Student: The target is a Streptomyces tail assembly chaperone: MAILDFKALLAEAEKAPALELKGLKGETIKLRRFENLPGADFKSVLKYIDIIQSEKVSEEGKIDAMDKCLVAAADKKDGLRDALDKLPMSARNQVFTAWMEEGEAGNS

The starting nanobody is: QLQLVESGGGLVQAGGSMRLSCAASGSVRHYLMGWHRQAPGKQRELVAAILLIVTTYDDSVKGRFTISRDNTKNTVYLQMNSLKVEDTAVYYCARLDWLTGEPDYWGQGTQVTVSS

Predicted structure:
């Protein structure tokens, strides 16, 4: 009889983040790989990806949706949200780009 | 340097189907990929786009065209059904900047000609 331990499955999913960020207070913030997102966070990311692809959404609105994808992927969501709120649009776009690209490069 | 190579174009009768392929020299899994087309005398226009599993389509092709990709082959596809003479164009594969929507890499294009 096989037993699956949800705590062990969660711990395994956290071992290889796509990206690590140094937060404004010096803390490490881990951004999970897309395939390692909890189900609720996965659904959030899909919702915001739809916004990012829309021709009807302003660049500012797309950056806001990108921020929300990053927060959904983060282990320390409040810390990341607070940091993103203090960064200019160009820096927030750079973090999102890095997350998408490191998710491809980090374990490929 | 991402390289994109389209294939699968040609001549097809109206009502027919055709599948275009875009082979990428690198991963396409986490990038916004799109198919554009340029009909004679017209501007290049976005036809379909895909990011992760989320797709979007121009209204003129909804229900007839399907964008997809095979991440193991680094290939993006455009399945075109119920083709119309108006779909005649050169079709280009592109990687798009997800903020501006502007292409940062293009393929060479493949001609699709729909005859009545």
């Amino acid at each position: 009889m096989a037993i699956l331990d949800f705590k062990a499955l969660l711990a395994e999913a956290e071992k290889a983040p796509a990206l690590e960020l140094k937060g404004l207070k010096g803390e490490t913030i881990k951004l999970r790989r897309f395939e390692n997102l909890p189900g609720a966070d996965f659904k959030s990311v899909l919702k915001y990806i739809d916004i990012i692809q829309s021709e009807k959404v302003s660049e500012e609105g797309k950056i806001d949706a990108m921020d929300k994808c990053l927060v959904a992927a983060a282990d320390k969501k409040d810390g990341l949200r607070d940091a993103l709120d203090k960064l200019p649009m160009s820096a927030r776009n750079q973090v999102f780009t890095a997350w998408m690209e490191e998710g491809e490069a980090g374990n490929s | 340097q991402l390289q994109l190579v389209e294939s699968g174009g040609g001549l097809v009768q109206a009502g027919g189907s055709m599948r275009l392929s875009c082979a990428a020299s690198g991963s396409v899994r986490h990038y916004l990929m799109g198919w554009h087309r340029q009909a004679p005398g017209k501007q290049r226009e976005l036809v379909a786009a895909i990011l992760l599993i989320v797709t979007t389509y121009d209204d003129s092709v909804k229900g007839r065209f399907t964008i997809s990709r095979d991440n193991t082959k680094n290939t993006v596809y455009l399945q075109m059904n119920s083709l119309k003479v108006e779909d005649t164009a050169v079709y280009y594969c592109a990687r798009l900047d997800w903020l501006t929507g502007e292409p940062d890499y293009w393929g060479q294009g493949t001609q699709v000609t729909v005859s009545s």

How does it sit?

Tutor: The structures and effects on binding here are all computed estimates, not measurements. Numbering runs sequentially along each chain, without an antibody scheme. CDR1 lies against the target's helical stretch from Met100 to Glu104, and CDR2 covers target Leu46, Ile49 and Gln53, also helical. In CDR3, Trp98 rests on target Met66, Phe96, Thr97 and Met100, with Leu99 alongside.

Student: The first round changes CDR2's Thr55, which grazes target Gln53, to Lys. How would you characterise the outcome?

Tutor: Predicted binding is impaired, so the start remains the working design. No reliable pose emerges, and so faint a contact doesn't explain why.

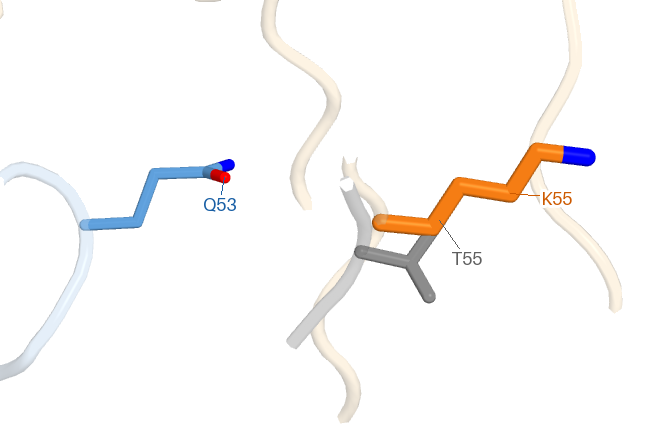
Thr55 to Lys near target Gln53, with the old side chain gray, the new one orange and target residues blue. Only one of the repeated predictions is pictured each time, with dashes for its possible hydrogen bonds; the description keeps to bonds found in a majority of the models.

Student: Ile50 in CDR2 also just brushes target Gln53. Does Ile50 to Thr make a worse binder?

Tutor: Yes, it is predicted to bind worse, with no settled placement. The larger, nonpolar isoleucine may help support the loop.

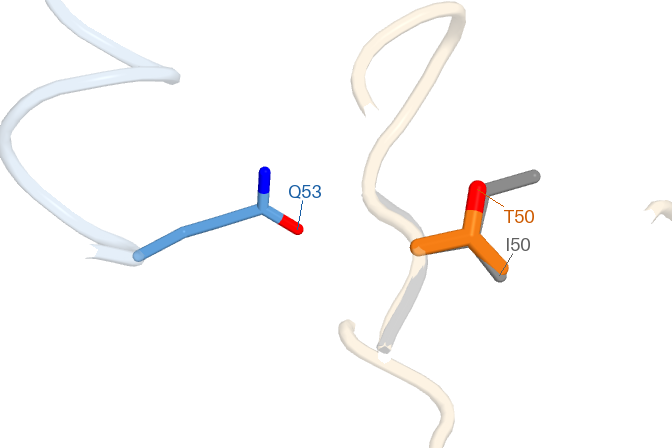
Ile50 to Thr near target Gln53, with the variant laid onto the earlier pose.

Student: CDR2's Leu51 lies against target Ile49 and Gln53, and its backbone hydrogen-bonds to the latter. Is Leu51 to Tyr an upgrade or a downgrade?

Tutor: A predicted downgrade. The pose becomes uncertain, perhaps because the aromatic ring needs more room.

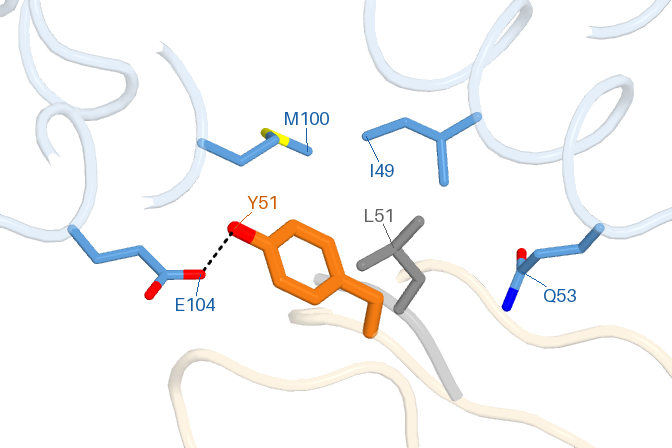
Leu51 to Tyr with target Ile49, Gln53, Met100 and Glu104.

Student: Gly101 in CDR3 has no consistent target contact. Does Gly101 to Asn leave binding unchanged?

Tutor: No, predicted binding goes up, and this becomes the working design. Asn101 hydrogen-bonds to target Lys62 and the Gln53 backbone, and touches Glu55. The binder's Trp98 backbone also bonds to Lys62. These polar links seem to outweigh contacts lost by binder His30, Tyr31 and Leu51.

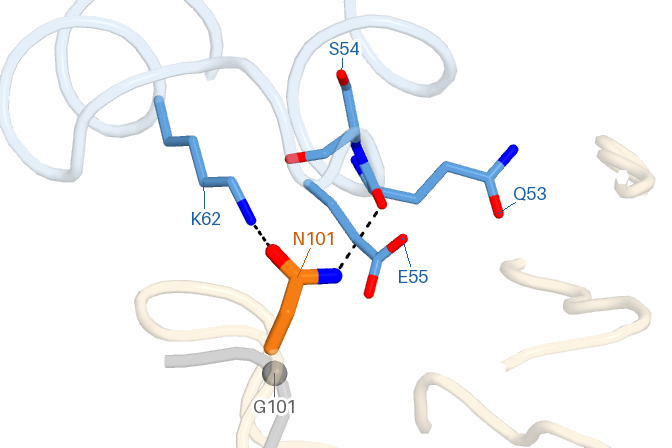
Gly101 to Asn with target Gln53, Ser54, Glu55 and Lys62.

Student: What comes of changing that Asn101, between target Gln53, Glu55 and Lys62, to Tyr?

Tutor: Modelled binding is severely impaired, with no dependable pose. A bulky ring probably cannot reproduce the small amide's hydrogen bonds.

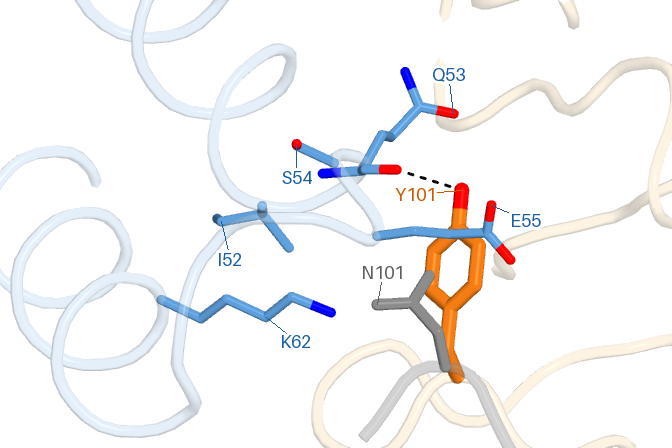
Asn101 to Tyr with target Gln53, Glu55 and Lys62.

Student: CDR2's Val54 touches target Leu46, Ile49 and Asp50, and its backbone bonds to Gln53. Is Val54 to Ile worse than the working design?

Tutor: Yes, it is predicted to bind far worse and cannot be placed reliably. The fit against this helix may be too snug for one more carbon.

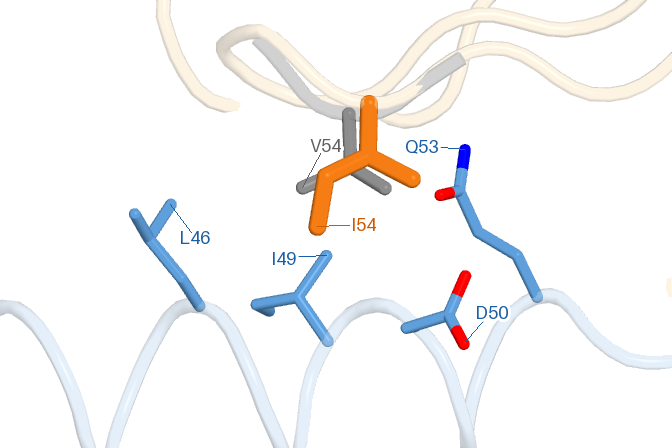
Val54 to Ile with target Leu46, Ile49, Asp50 and Gln53.

Student: Back to Asn101, bonded to target Gln53 and Lys62. Is Asn101 to Arg a step up or down?

Tutor: A large step down in predicted binding, without a clear pose. Arginine, like tyrosine, may be too big, and it would bring positive charge near target Lys62.

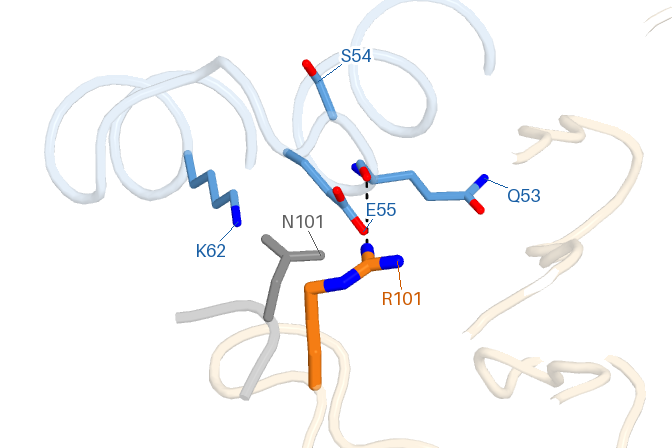
Asn101 to Arg with target Gln53, Glu55 and Lys62.

Student: CDR1's Leu32 leans on target Gln53. Does Leu32 to Arg leave binding as it is?

Tutor: No, computed binding goes down. The nanobody sits differently, with Arg32 only skimming target Asp50 and Gln53. The new charge apparently fails to make up for leucine's packing.

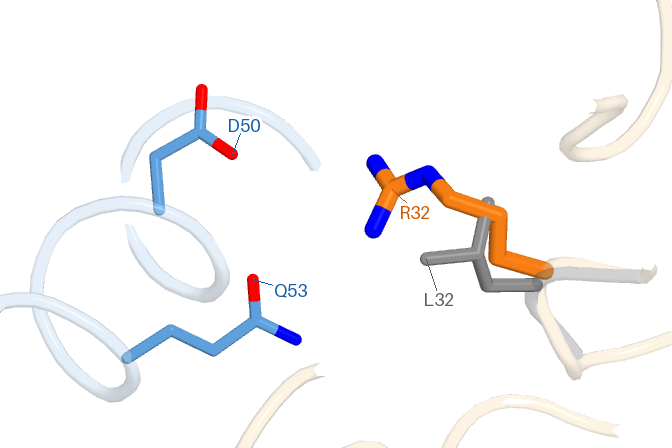
Leu32 to Arg near target Asp50 and Gln53, with the old binder laid onto the new pose.

Student: CDR3's Leu99 nestles against target Glu59, Ile63 and Met66. How does Leu99 to Phe fare?

Tutor: Predicted binding is greatly impaired, and no convincing pose remains. Both residues are hydrophobic, so size or shape is the likely problem.

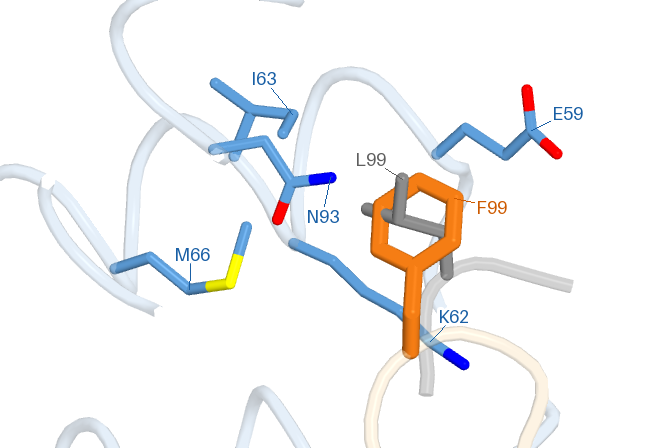
Leu99 to Phe with target Glu59, Lys62, Ile63 and Met66.

Student: Thr56 in CDR2 hardly reaches target Gln53. Is the binder worse after Thr56 to Asp?

Tutor: No, it is predicted to bind better, and the replacement joins the working design. Asp56 touches that glutamine just as lightly, so the contacts leave the gain unexplained.

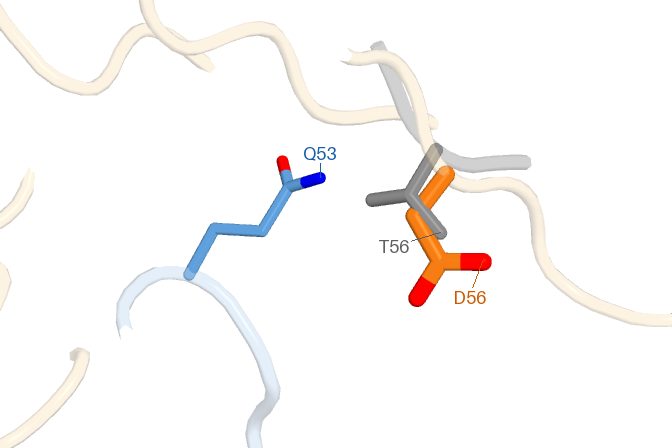
Thr56 to Asp near target Gln53.

Student: CDR1's Ser27 touches and hydrogen-bonds to target Glu104. Is Ser27 to Glu an upgrade or a downgrade?

Tutor: Neither; the prediction is a sideways move, so Ser27 stays. Glu27 finds no steady partner, perhaps repelled by target Glu104. Binder Arg29 and His30 lose some contacts, while Leu51 gains one with target Met100, which may compensate.

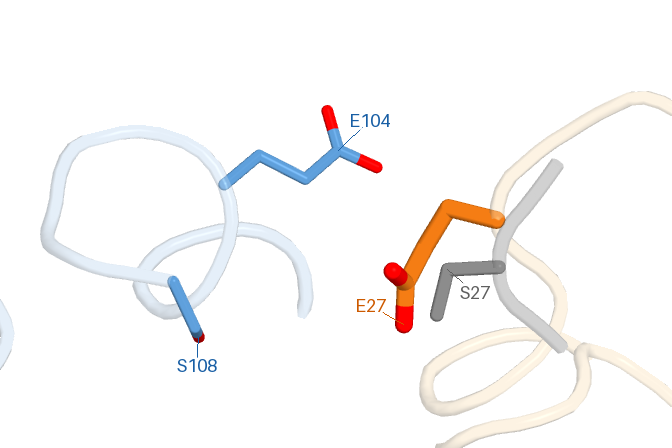
Ser27 to Glu with target Glu104 and Ser108.

Student: Leu99 now touches target Glu59 and Ile63, while Asn101 still links target Gln53, Glu55 and Lys62. Do Leu99 to Gly and Asn101 to Leu together leave binding unchanged?

Tutor: No, predicted binding falls sharply, with no trustworthy pose. The pair removes a hydrophobic side chain and a hydrogen-bonding amide, and either or both could be responsible.

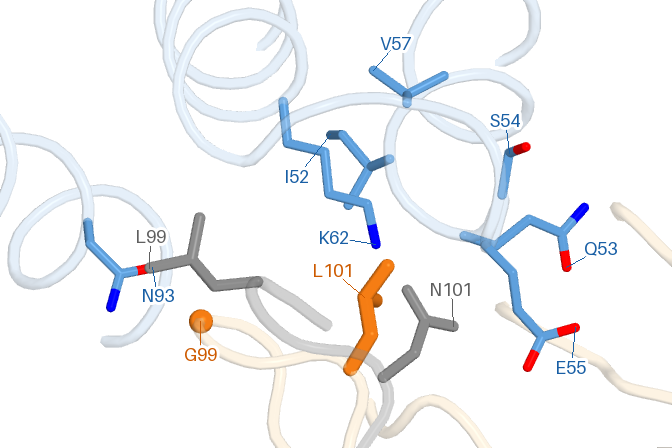
Leu99 to Gly and Asn101 to Leu near target Gln53, Glu55 and Lys62, with the variant laid onto the earlier pose.

Student: In CDR1, Arg29 hydrogen-bonds to target Asn107 and Tyr31 rests on target Glu101. How would you characterise Arg29 to Ser with Tyr31 to His?

Tutor: Predicted binding improves, and both enter the working design. His31 and the backbones of Ser29 and His30 hydrogen-bond to target Glu104. His30 also gains a bond to target Glu35, while losing one to the Glu104 backbone. Gathering donors around these acidic groups plausibly helps, though neither replacement can be credited alone.

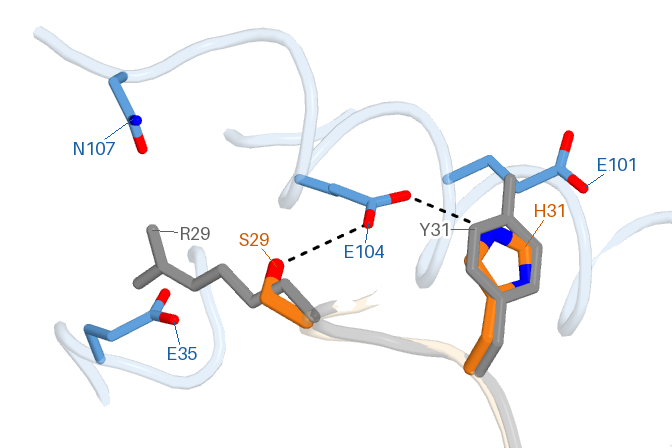
Arg29 to Ser and Tyr31 to His with target Glu35, Glu101, Glu104 and Asn107.

Student: Leu51 still lies against target Ile49 and Gln53. Does Leu51 to Ile make a poorer binder?

Tutor: Yes, it is expected to bind worse. Ile51 keeps both contacts and adds target Met100, but binder His30 loses its bond to target Glu35. Taken with the tyrosine result, this suggests that leucine's shape matters here.

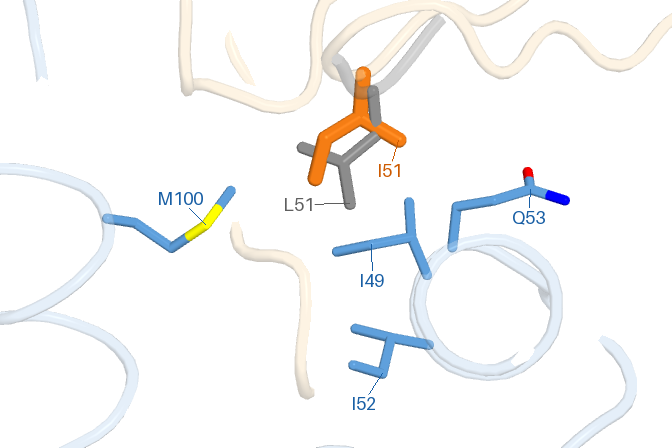
Leu51 to Ile with target Ile49, Ile52, Gln53 and Met100.

Student: CDR1's His30 lies over target Met100, Gly103 and Glu104, and has that bond to Glu35. Is His30 to Asn an upgrade or a downgrade?

Tutor: A modelled downgrade. Asn30 keeps the hydrogen bonds with target Met100 and Glu104 but misses Glu35 and Gly103, probably because it lacks the ring's reach.

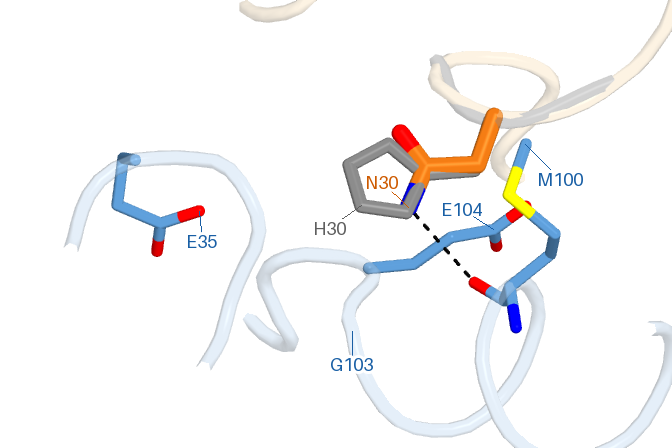
His30 to Asn with target Glu35, Met100, Gly103 and Glu104.

Student: CDR2's Leu52 sits among target Phe34, Ile49 and Met100. Is binding the same after Leu52 to Gly?

Tutor: No, predicted binding drops steeply, and the placement is uncertain. Glycine presumably leaves this hydrophobic patch uncovered and loosens the loop.

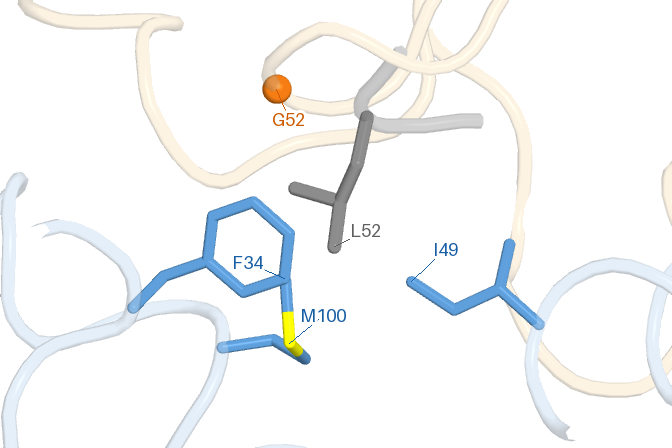
Leu52 to Gly with target Phe34, Ile49 and Met100.

Student: Which design ranks best overall?

Tutor: The one carrying Arg29 to Ser, Tyr31 to His, Thr56 to Asp and Gly101 to Asn: QLQLVESGGGLVQAGGSMRLSCAASGSVSHHLMGWHRQAPGKQRELVAAILLIVTDYDDSVKGRFTISRDNTKNTVYLQMNSLKVEDTAVYYCARLDWLTNEPDYWGQGTQVTVSS

It is predicted to bind far better than the start, with a confidently modelled interface.

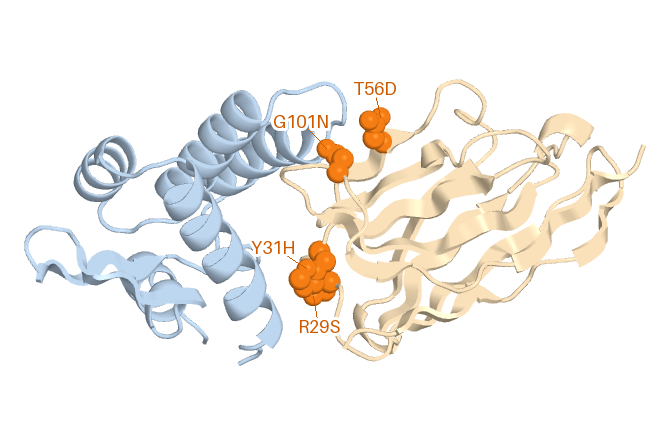
The final complex, with the target pale blue, the binder pale orange and side chains that differ from the start as orange spheres.

Student: So what does this target want from a binder?

Tutor: The predictions favor closely fitted aliphatic side chains: Leu51, Leu52 and Val54 around target Ile49, Leu32 on target Gln53, and Leu99 by target Ile63. Trp98 also covers a largely hydrophobic surface, though no round tests it.

Around that core, they favor hydrogen bonding: a compact Asn101 between target Lys62 and the Gln53 backbone, His30 reaching target Glu35, and Ser29 with His31 facing target Glu104. Binder Ile50, Thr55 and Asp56 are preferred despite little contact.

They argue against extra bulk at binder positions 51, 54, 99 and 101, isoleucine at 51, smaller residues at 30 and 52, and long, positively charged side chains at 32, 55 and 101.